# Editing a minibinder against PasA

The target is PasA, a protein from Pseudomonadota; the sequence used here may be a single domain of it. Its binding site is mostly helical, a surface of alanines and larger hydrophobic side chains with several polar and charged residues among them.

Target sequence: MSNPRALANQKLYHARILIDAWQDALQAQQIASSTLQQAFGLAICDYLAGAYGWFLLEIAQPPEMPAAPPRRCADLPAVAQGRVVPPEILEFQQLEGEAWLAQILDPVFGPAAASPAGLPMKSPSNLALVSEQGFSPGEAERWHARLGDLFERMSDSLDEY

Starting binder: NIEEDFKELKPHVFSYLFKIFASESGEIDFSEENIEKYEQYPPQIKFIFDIILKKVEKAHKSQ

The two are predicted to dock like this:
Amino acid sequence: MSNPRALANQKLYHARILIDAWQDALQAQQIASSTLQQAFGLAICDYLAGAYGWFLLEIAQPPEMPAAPPRRCADLPAVAQGRVVPPEILEFQQLEGEAWLAQILDPVFGPAAASPAGLPMKSPSNLALVSEQGFSPGEAERWHARLGDLFERMSDSLDEY
Amino acid sequence: NIEEDFKELKPHVFSYLFKIFASESGEIDFSEENIEKYEQYPPQIKFIFDIILKKVEKAHKSQ
Repeated sequence: MSNPRALANQKLYHARILIDAWQDALQAQQIASSTLQQAFGLAICDYLAGAYGWFLLEIAQPPEMPAAPPRRCADLPAVAQGRVVPPEILEFQQLEGEAWLAQILDPVFGPAAASPAGLPMKSPSNLALVSEQGFSPGEAERWHARLGDLFERMSDSLDEY
Repeated sequence: NIEEDFKELKPHVFSYLFKIFASESGEIDFSEENIEKYEQYPPQIKFIFDIILKKVEKAHKSQ
């Protein structure tokens, strides 16, 4: 349990099961596809975000492991305090601006809605992802693979430390 | 094991399904104490959980 890498991989494993189940549910044609997207989409993003957060802890190696993973690099104490962080954390901070990871960490599904608090959104991709049915089992599988590949690449680098 | 993986996945999917169906129907009581008793779920939710269980079983066969 206490190994963040193992926890991250467990989240990826569970996300994979949900993605496969979503594909089967769509093919069974017993439930509307928009309902399935809402039911599976948020859960899958939650598992993928959890995998990401546990992997952030694997890299940051805080002196006390928190009970729940951070959502973003900014939620790591060292980042919040402006302390020196490993280069991998800086890379992840840049990746959080990419559409695929941003969707995982701040998913928006269902009918288009006004921005929270009425403020204009600086990321128009949130609306595009919703209106395009942009979250599908195919996209979830690509995001899952990208996280897995990222974790593998970073794990190889960490083993050289 | 299969039972442990299904128990882990069920509350997360149920939480999101509860929010969706409560928002659309307004009548279904998905209180947290009912999370473990999927036999009381509407047929659509039962169908989803049955598919998830089959995928958990398949994942264990594949190791």

The binder has 63 residues and meets the site with two helices. The first runs from target Tyr13 and His14, past Tyr47, to Ala39 and Thr35. The second covers target Ile17, Ala21, Asp24 and Phe40 and reaches a loop at Gln30 and Ile31.

All structures and effects described here come from computation, not from experiment. Each mutant is made from, and compared with, the best design so far, called the parent. Edited residues always belong to the binder.

## 1. Positions 16, 48, 51 and 59

This mutant has phenylalanine in place of Tyr16, methionine in place of Ile48, tyrosine in place of Ile51 and serine in place of Ala59. Predicted affinity decreases sharply.

In the parent, Tyr16 lies against target Leu42, Ala43 and Asp46, while the other three line the second helix's contact face. The edits remove a hydroxyl near an acid and reshape several packing side chains. The mutant cannot be placed reliably on PasA, and no single edit can be blamed.

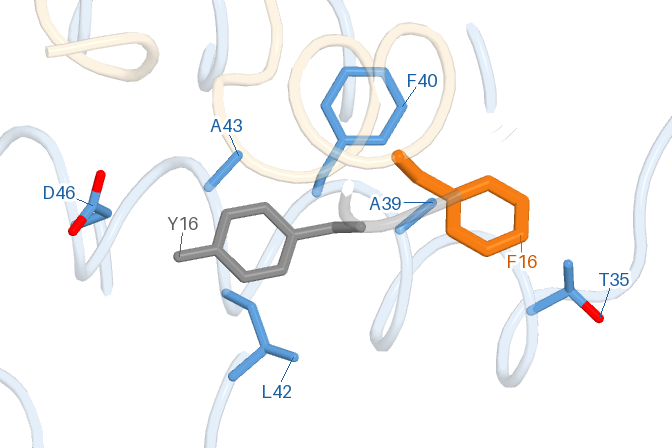
Phenylalanine in place of Tyr16, overlaid on the parent's pose near target Leu42, Ala43 and Asp46, with the old side chain gray, the new one orange and target residues blue. In every panel, a dashed line is a polar contact in that particular model; the text goes by what most predictions agree on, which may be fewer bonds.

## 2. Positions 8, 20, 59 and 60

With aspartate in place of Glu8, phenylalanine in place of Ile20, isoleucine in place of Ala59 and arginine in place of His60, predicted affinity decreases.

The parent's Glu8 forms a salt bridge with target Lys11 and hydrogen bonds with target Tyr47. Aspartate keeps the charge but may lack the reach, and the added bulk at 20 and 59 could crowd the interface. Both ideas are tentative, since the mutant's binding geometry is uncertain.

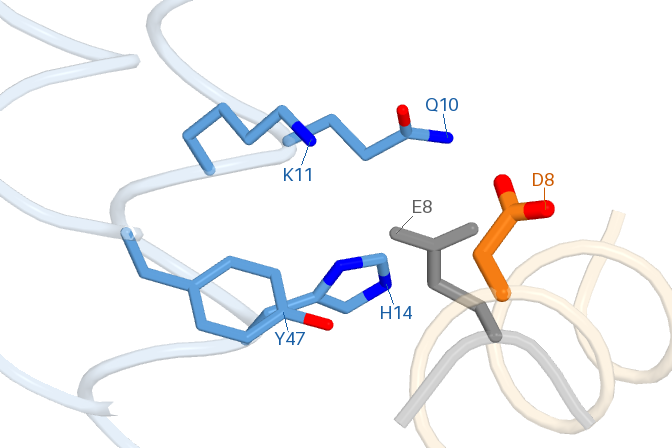
Aspartate in place of Glu8, with target Lys11, His14 and Tyr47.

## 3. Positions 13, 21, 24 and 55

The edits are lysine in place of Val13, histidine in place of Phe21, lysine in place of Glu24 and aspartate in place of Lys55. Together they decrease predicted affinity.

No dependable complex emerges, but the parent suggests two causes. Val13 touches target Leu18, a poor neighbor for a charge. Lys55 pairs with target Asp24, so aspartate could turn attraction into repulsion.

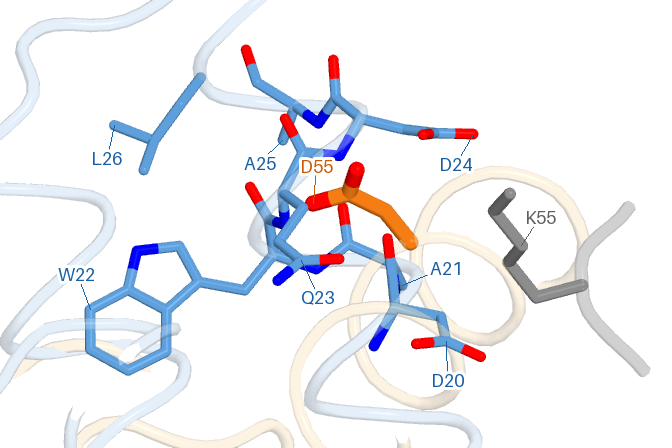
Aspartate in place of Lys55, overlaid on the parent's pose near target Asp20, Ala21 and Asp24.

## 4. Position 51

Histidine in place of Ile51 decreases predicted affinity.

Ile51 rests on target Ala21, Asp24 and Ala25. Alanines leave a shallow, nonpolar patch on a helix, which an aliphatic side chain probably covers better than a flat, polar ring. Where the histidine would sit remains unclear.

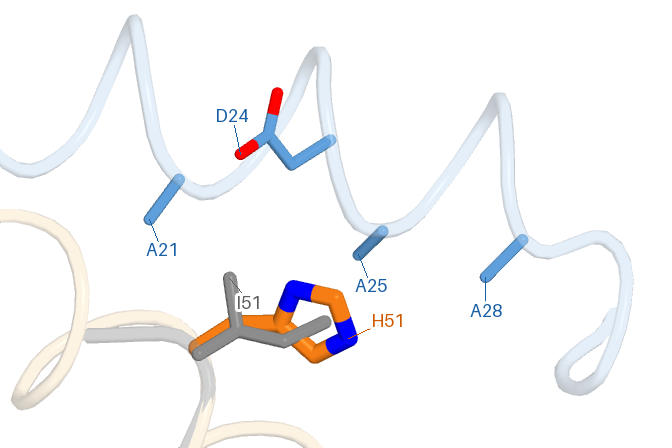
Histidine in place of Ile51, with target Ala21, Asp24, Ala25 and Ala28.

## 5. Position 44

Glutamate in place of Gln44 leaves predicted affinity about the same, and the parent is kept.

Both side chains touch Ile31 in the target's loop. They are nearly identical in shape, so this contact seems indifferent to the added charge.

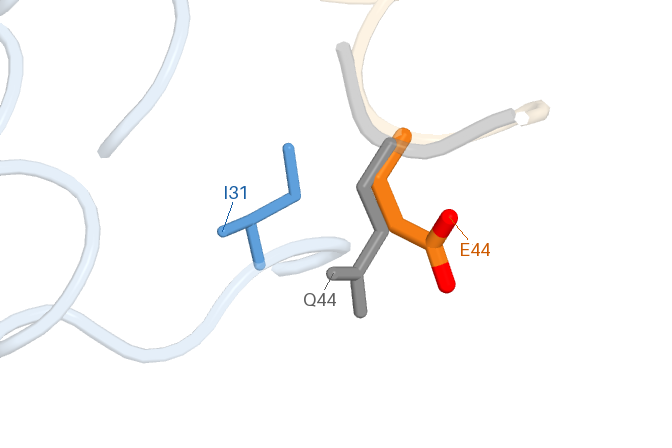
Glutamate in place of Gln44, beside target Ile31.

## 6. Position 5

With isoleucine in place of Asp5, predicted affinity is essentially unchanged, and the edit is not adopted.

Asp5 hydrogen bonds to target Tyr13 and His14, whereas isoleucine only grazes those residues and Ile17. The bonds apparently bring little net benefit, as often happens when water can satisfy the same polar groups.

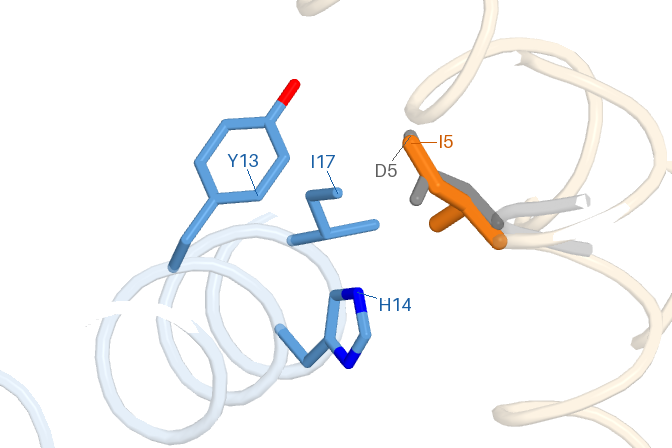
Isoleucine in place of Asp5, with target Tyr13, His14 and Ile17.

## 7. Positions 13, 21, 48 and 51

This mutant combines tyrosine in place of Val13, leucine in place of Phe21, leucine in place of Ile48 and tyrosine in place of Ile51. The decrease in predicted affinity is large.

All four original residues pack against the target, Val13 on its Leu18 and Ile51 on its alanine patch. Tyrosines may be too big for those spaces, though there is no trustworthy model of the complex to check this against.

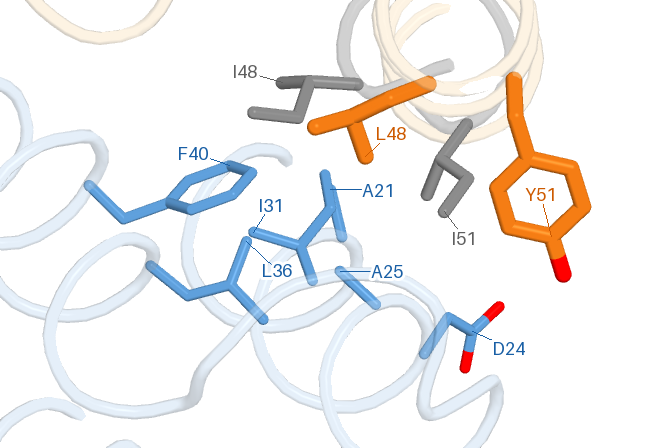
Tyrosine in place of Ile51 and leucine in place of Ile48, overlaid on the parent's pose near target Ala21, Ala25, Leu36 and Phe40.

## 8. Position 52

Asparagine in place of Ile52 decreases predicted affinity steeply.

The isoleucine sits against target Leu18 and Phe40, and without it the binder's placement becomes doubtful. An amide here would have to shed water with no hydrogen-bonding side chain to receive it. Because this edit stands alone, it is good evidence that the position favors a hydrophobic residue.

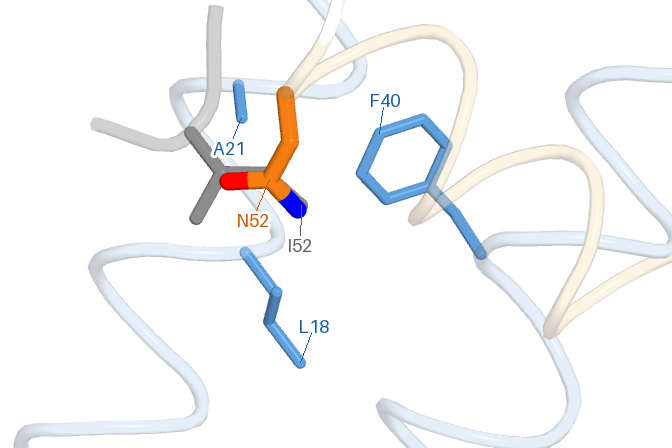
Asparagine in place of Ile52, overlaid on the parent's pose near target Leu18, Ala21 and Phe40.

## 9. Positions 8, 16, 47 and 60

Here the binder takes threonine in place of Glu8, arginine in place of Tyr16, serine in place of Phe47 and aspartate in place of His60. Predicted affinity decreases greatly.

Two aromatic rings disappear, one from target Leu42 and Ala43, the other from target Ala28 and Gln30, along with the acid that pairs with target Lys11. Arginine could in principle pair with target Asp46, but the prediction is too uncertain to show new contacts.

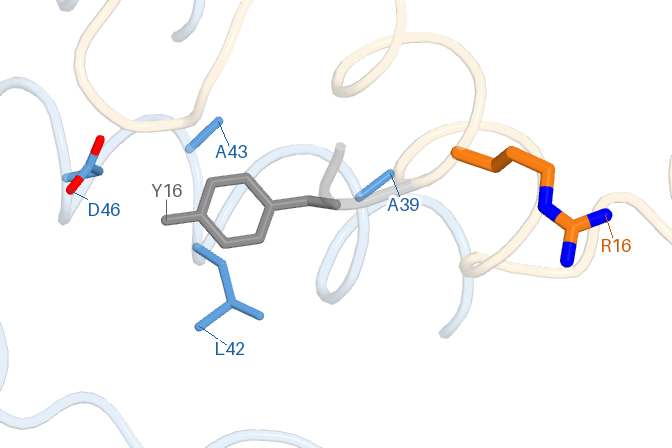
Arginine in place of Tyr16, overlaid on the parent's pose near target Ala39, Leu42, Ala43 and Asp46.

## 10. Positions 12, 35, 55 and 63

The edits are alanine in place of His12, lysine in place of Ile35, serine in place of Lys55 and serine in place of Gln63. Predicted affinity increases greatly, and this mutant becomes the parent with all four edits.

Ala12 touches target Tyr47, as the histidine does. Ser55 gives up the lysine's salt bridge with target Asp24, but hydrogen bonds to the backbone of target Ile17 and stays against target Ala21. The binder's Lys58 now supplies the bridge to that aspartate. Meanwhile, binder Asp5 and Val56 lose their packing against target Tyr13 and Ile17, respectively.

Positions 35 and 63 make no lasting contact before or after. Smaller residues at 12 and 55 may let the helices seat better, but the contributions of the four edits cannot be separated.

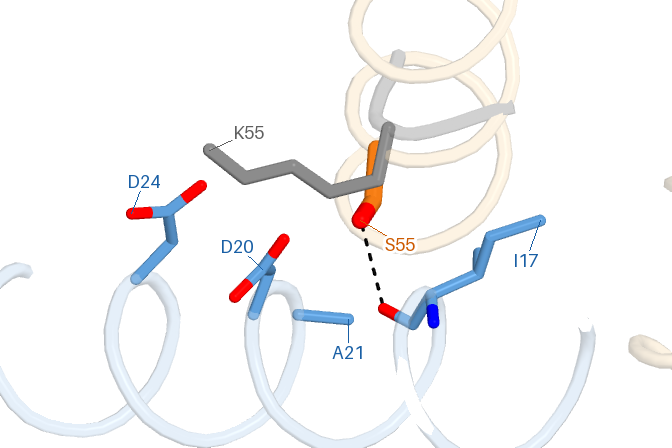
Serine in place of Lys55, with target Ile17, Asp20, Ala21 and Asp24.

## 11. Position 44

Glutamate in place of Gln44, now on the new parent, makes no appreciable difference to predicted affinity. Glutamine stays.

Either residue again leans on target Ile31. Seeing this in two backgrounds strengthens the inference that a negative charge here matters little.

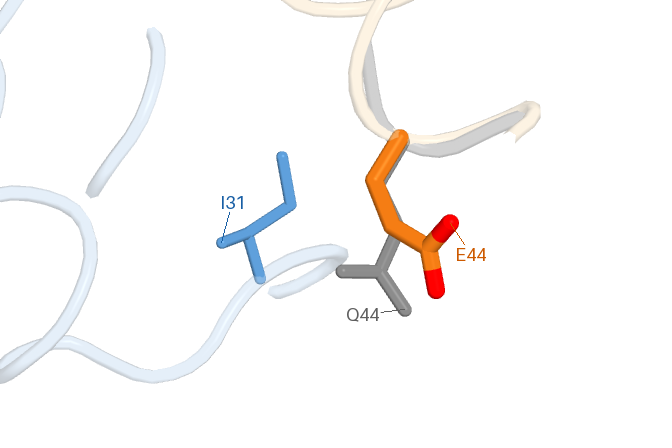
Glutamate in place of Gln44, next to target Ile31.

## 12. Positions 13, 17, 51 and 58

This mutant carries lysine in place of Val13, valine in place of Leu17, valine in place of Ile51 and arginine in place of Lys58. A large decrease in predicted affinity follows.

In the parent, Val13 nestles among target Leu18, Ala39 and Phe40, and Leu17 also touches that alanine. Both positions disengage as the binder shifts, and its Asp5 loses its hydrogen bonds. Val51 still meets target Ala21, and Arg58 keeps the salt bridge. A charge at hydrophobic position 13 is a plausible cause, though it is not tested alone.

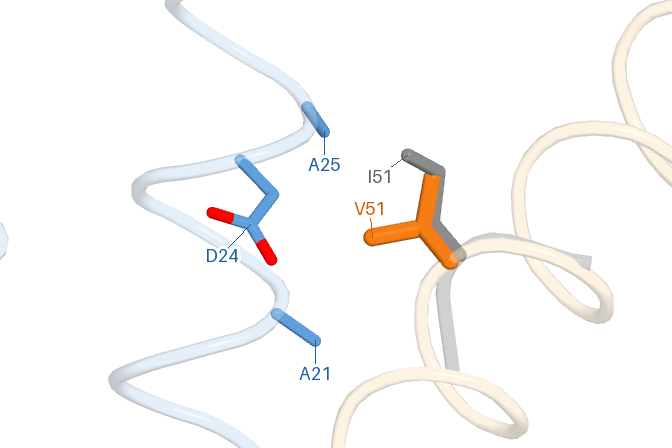
Valine in place of Ile51, with target Ala21, Asp24 and Ala25.

## 13. Position 16

With asparagine in place of Tyr16, predicted affinity decreases sharply.

In this parent the tyrosine spans target Ala39, Leu42 and Ala43 and hydrogen bonds to target Asp46. Asparagine holds none of these contacts. The binder moves, and its Asp5 and Glu8 lose their hold on target His14. New contacts appear, such as binder Phe6 on target Ile31, but apparently cannot replace the anchoring that the ring provides.

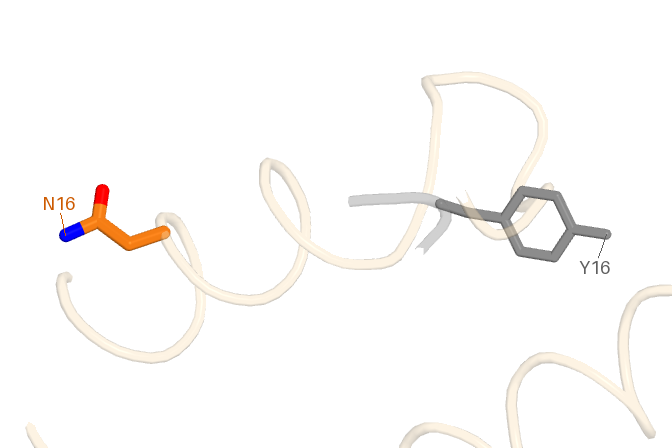
Asparagine in place of Tyr16, with the parent overlaid on the mutant's pose.

## 14. Position 42

Arginine in place of Pro42 increases predicted affinity, and the edit is carried forward into a new parent.

Neither residue has a steady contact with PasA, so direct contacts do not explain the gain, although binder Ile20 adds packing against target Ala39. Position 42 lies in the second helix, and removing proline's backbone constraint may subtly change how the binder sits.

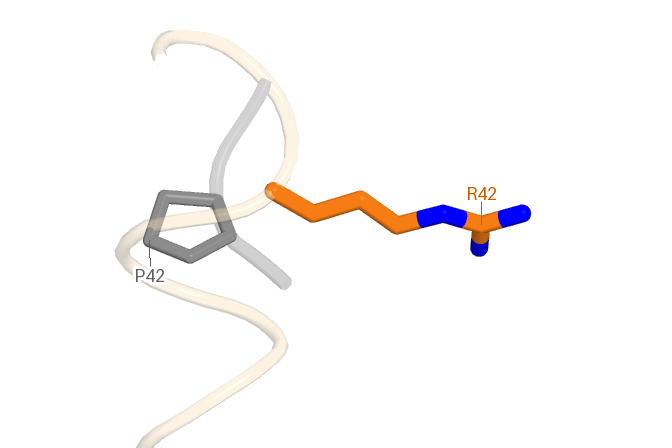
Arginine in place of Pro42, with no target residue near enough to show.

## 15. Position 16

Leucine in place of Tyr16 brings a steep decrease in predicted affinity.

Leucine still reaches target Ala39, Leu42 and Ala43 but cannot hydrogen bond to target Asp46. Nearby, binder Val13 loses its contacts with target Leu18, Ala39 and Phe40. Hydrophobicity alone seems insufficient, and the tyrosine may also help position its neighbors.

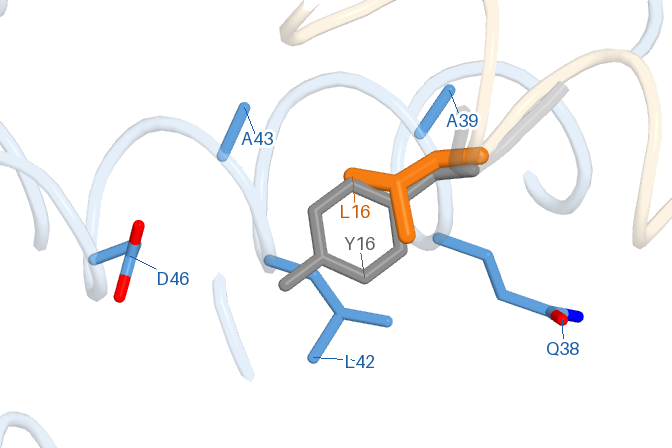
Leucine in place of Tyr16, with target Ala39, Leu42, Ala43 and Asp46.

## 16. Position 57

With lysine in place of Glu57, predicted affinity holds about level, so the parent is retained.

Although this position belongs to the second helix, neither side chain engages the target consistently. That probably explains why even a charge reversal is tolerated.

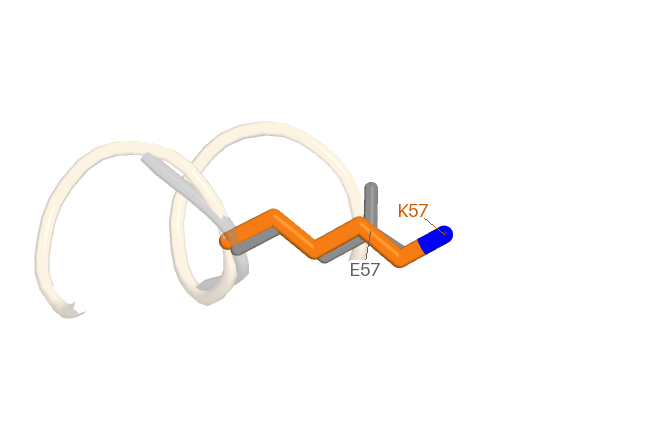
Lysine in place of Glu57, with no target residue close enough to appear.

## 17. Position 47

Isoleucine in place of Phe47 has little effect on predicted affinity and is not carried forward.

Isoleucine keeps the contacts with target Gln30 and Ile31 but misses target Ala28, and binder Ile51 slips off target Asp24. Covering this loop appears not to require an aromatic ring.

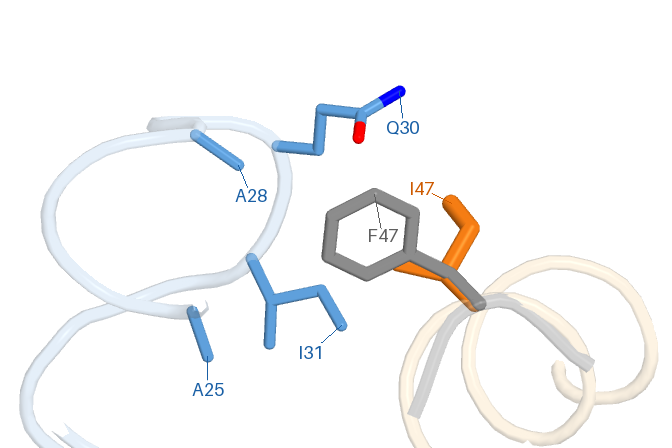
Isoleucine in place of Phe47, with target Ala28, Gln30 and Ile31.

## 18. Positions 5, 12, 20 and 48

The binder receives histidine in place of Asp5, leucine in place of Ala12, leucine in place of Ile20 and tyrosine in place of Ile48. Predicted affinity decreases by a wide margin.

The parent's Ile48 fits among target Ile31, Leu36 and Phe40, where tyrosine may be too large. Leucine at 12 also restores bulk beside target Tyr47. Either could disturb the fit, but the mutant has no convincing bound arrangement to distinguish them.

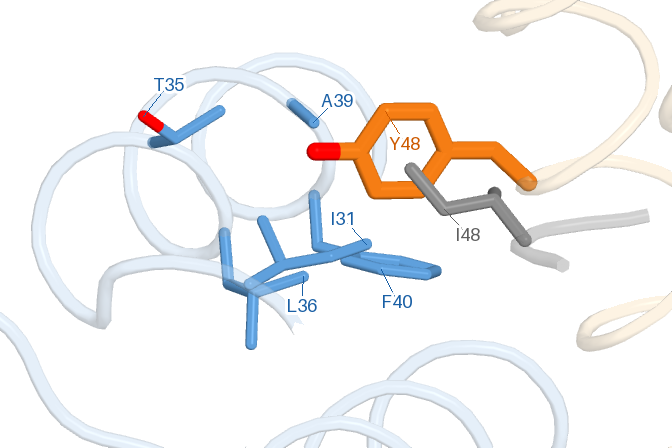
Tyrosine in place of Ile48, with target Ile31, Leu36 and Phe40.

## 19. Position 16

Isoleucine in place of Tyr16 decreases predicted affinity greatly.

It contacts target Ala39, Phe40 and Ala43 but leaves target Leu42 and Asp46. Binder Lys19 picks up some nearby packing, while binder Glu8 loses a hydrogen bond to target Tyr47 and binder Val13 leaves target Leu18. Like leucine, isoleucine seems unable to replace tyrosine's combination of reach, ring and hydroxyl.

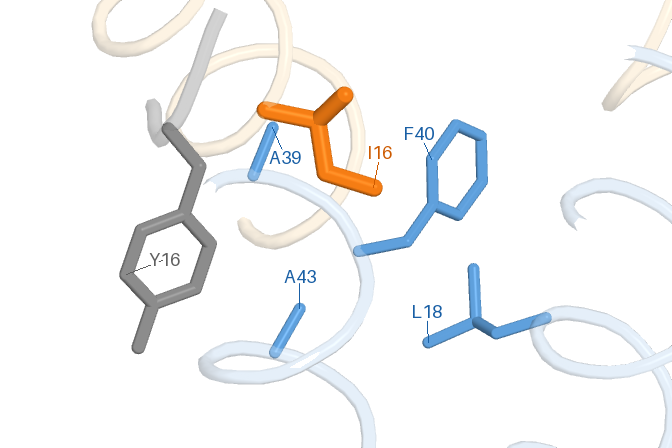
Isoleucine in place of Tyr16, with the parent overlaid on the mutant's pose near target Leu18, Ala39, Phe40 and Ala43.

## The resulting design

The best design is mutant 14, whose predicted affinity is far above that of the starting binder. It carries Ala12, Lys35, Ser55 and Ser63 from mutant 10, together with Arg42, and its interface is modelled with confidence.

Final binder: NIEEDFKELKPAVFSYLFKIFASESGEIDFSEENKEKYEQYRPQIKFIFDIILKSVEKAHKSS

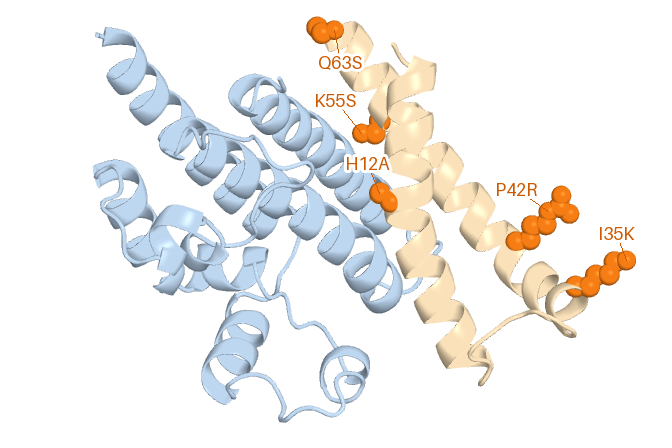
The final complex, with PasA pale blue, the binder pale orange and side chains that differ from the start as orange spheres.

## What PasA wants from a binder

On the binder's first helix, the predictions favor tyrosine at 16, with its ring across target Ala39, Leu42 and Ala43 and a hydrogen bond to target Asp46. Asparagine, leucine and isoleucine all fall far short. On the second helix, they favor aliphatic side chains: Ile52 against target Phe40, and Ile51 over target Ala21 and Ala25. Binder Leu9, Val13 and Ile48 complete the hydrophobic face, though the first is never edited and the others change only in combinations.

Around this core, the favored design has small residues at 12 and 55, with Ser55 bonding to the target backbone and Lys58 pairing with target Asp24; these features arrive together. Arginine is preferred to proline at 42, apparently for an indirect reason. Positions 5, 44, 47 and 57 tolerate the single edits tried.

The predictions argue most directly against replacing Tyr16 or putting polar side chains at 51 and 52. With less certainty, they also discourage a charge at 13 and bulky aromatic rings at 13, 48 and 51, where compact hydrophobic residues already fit.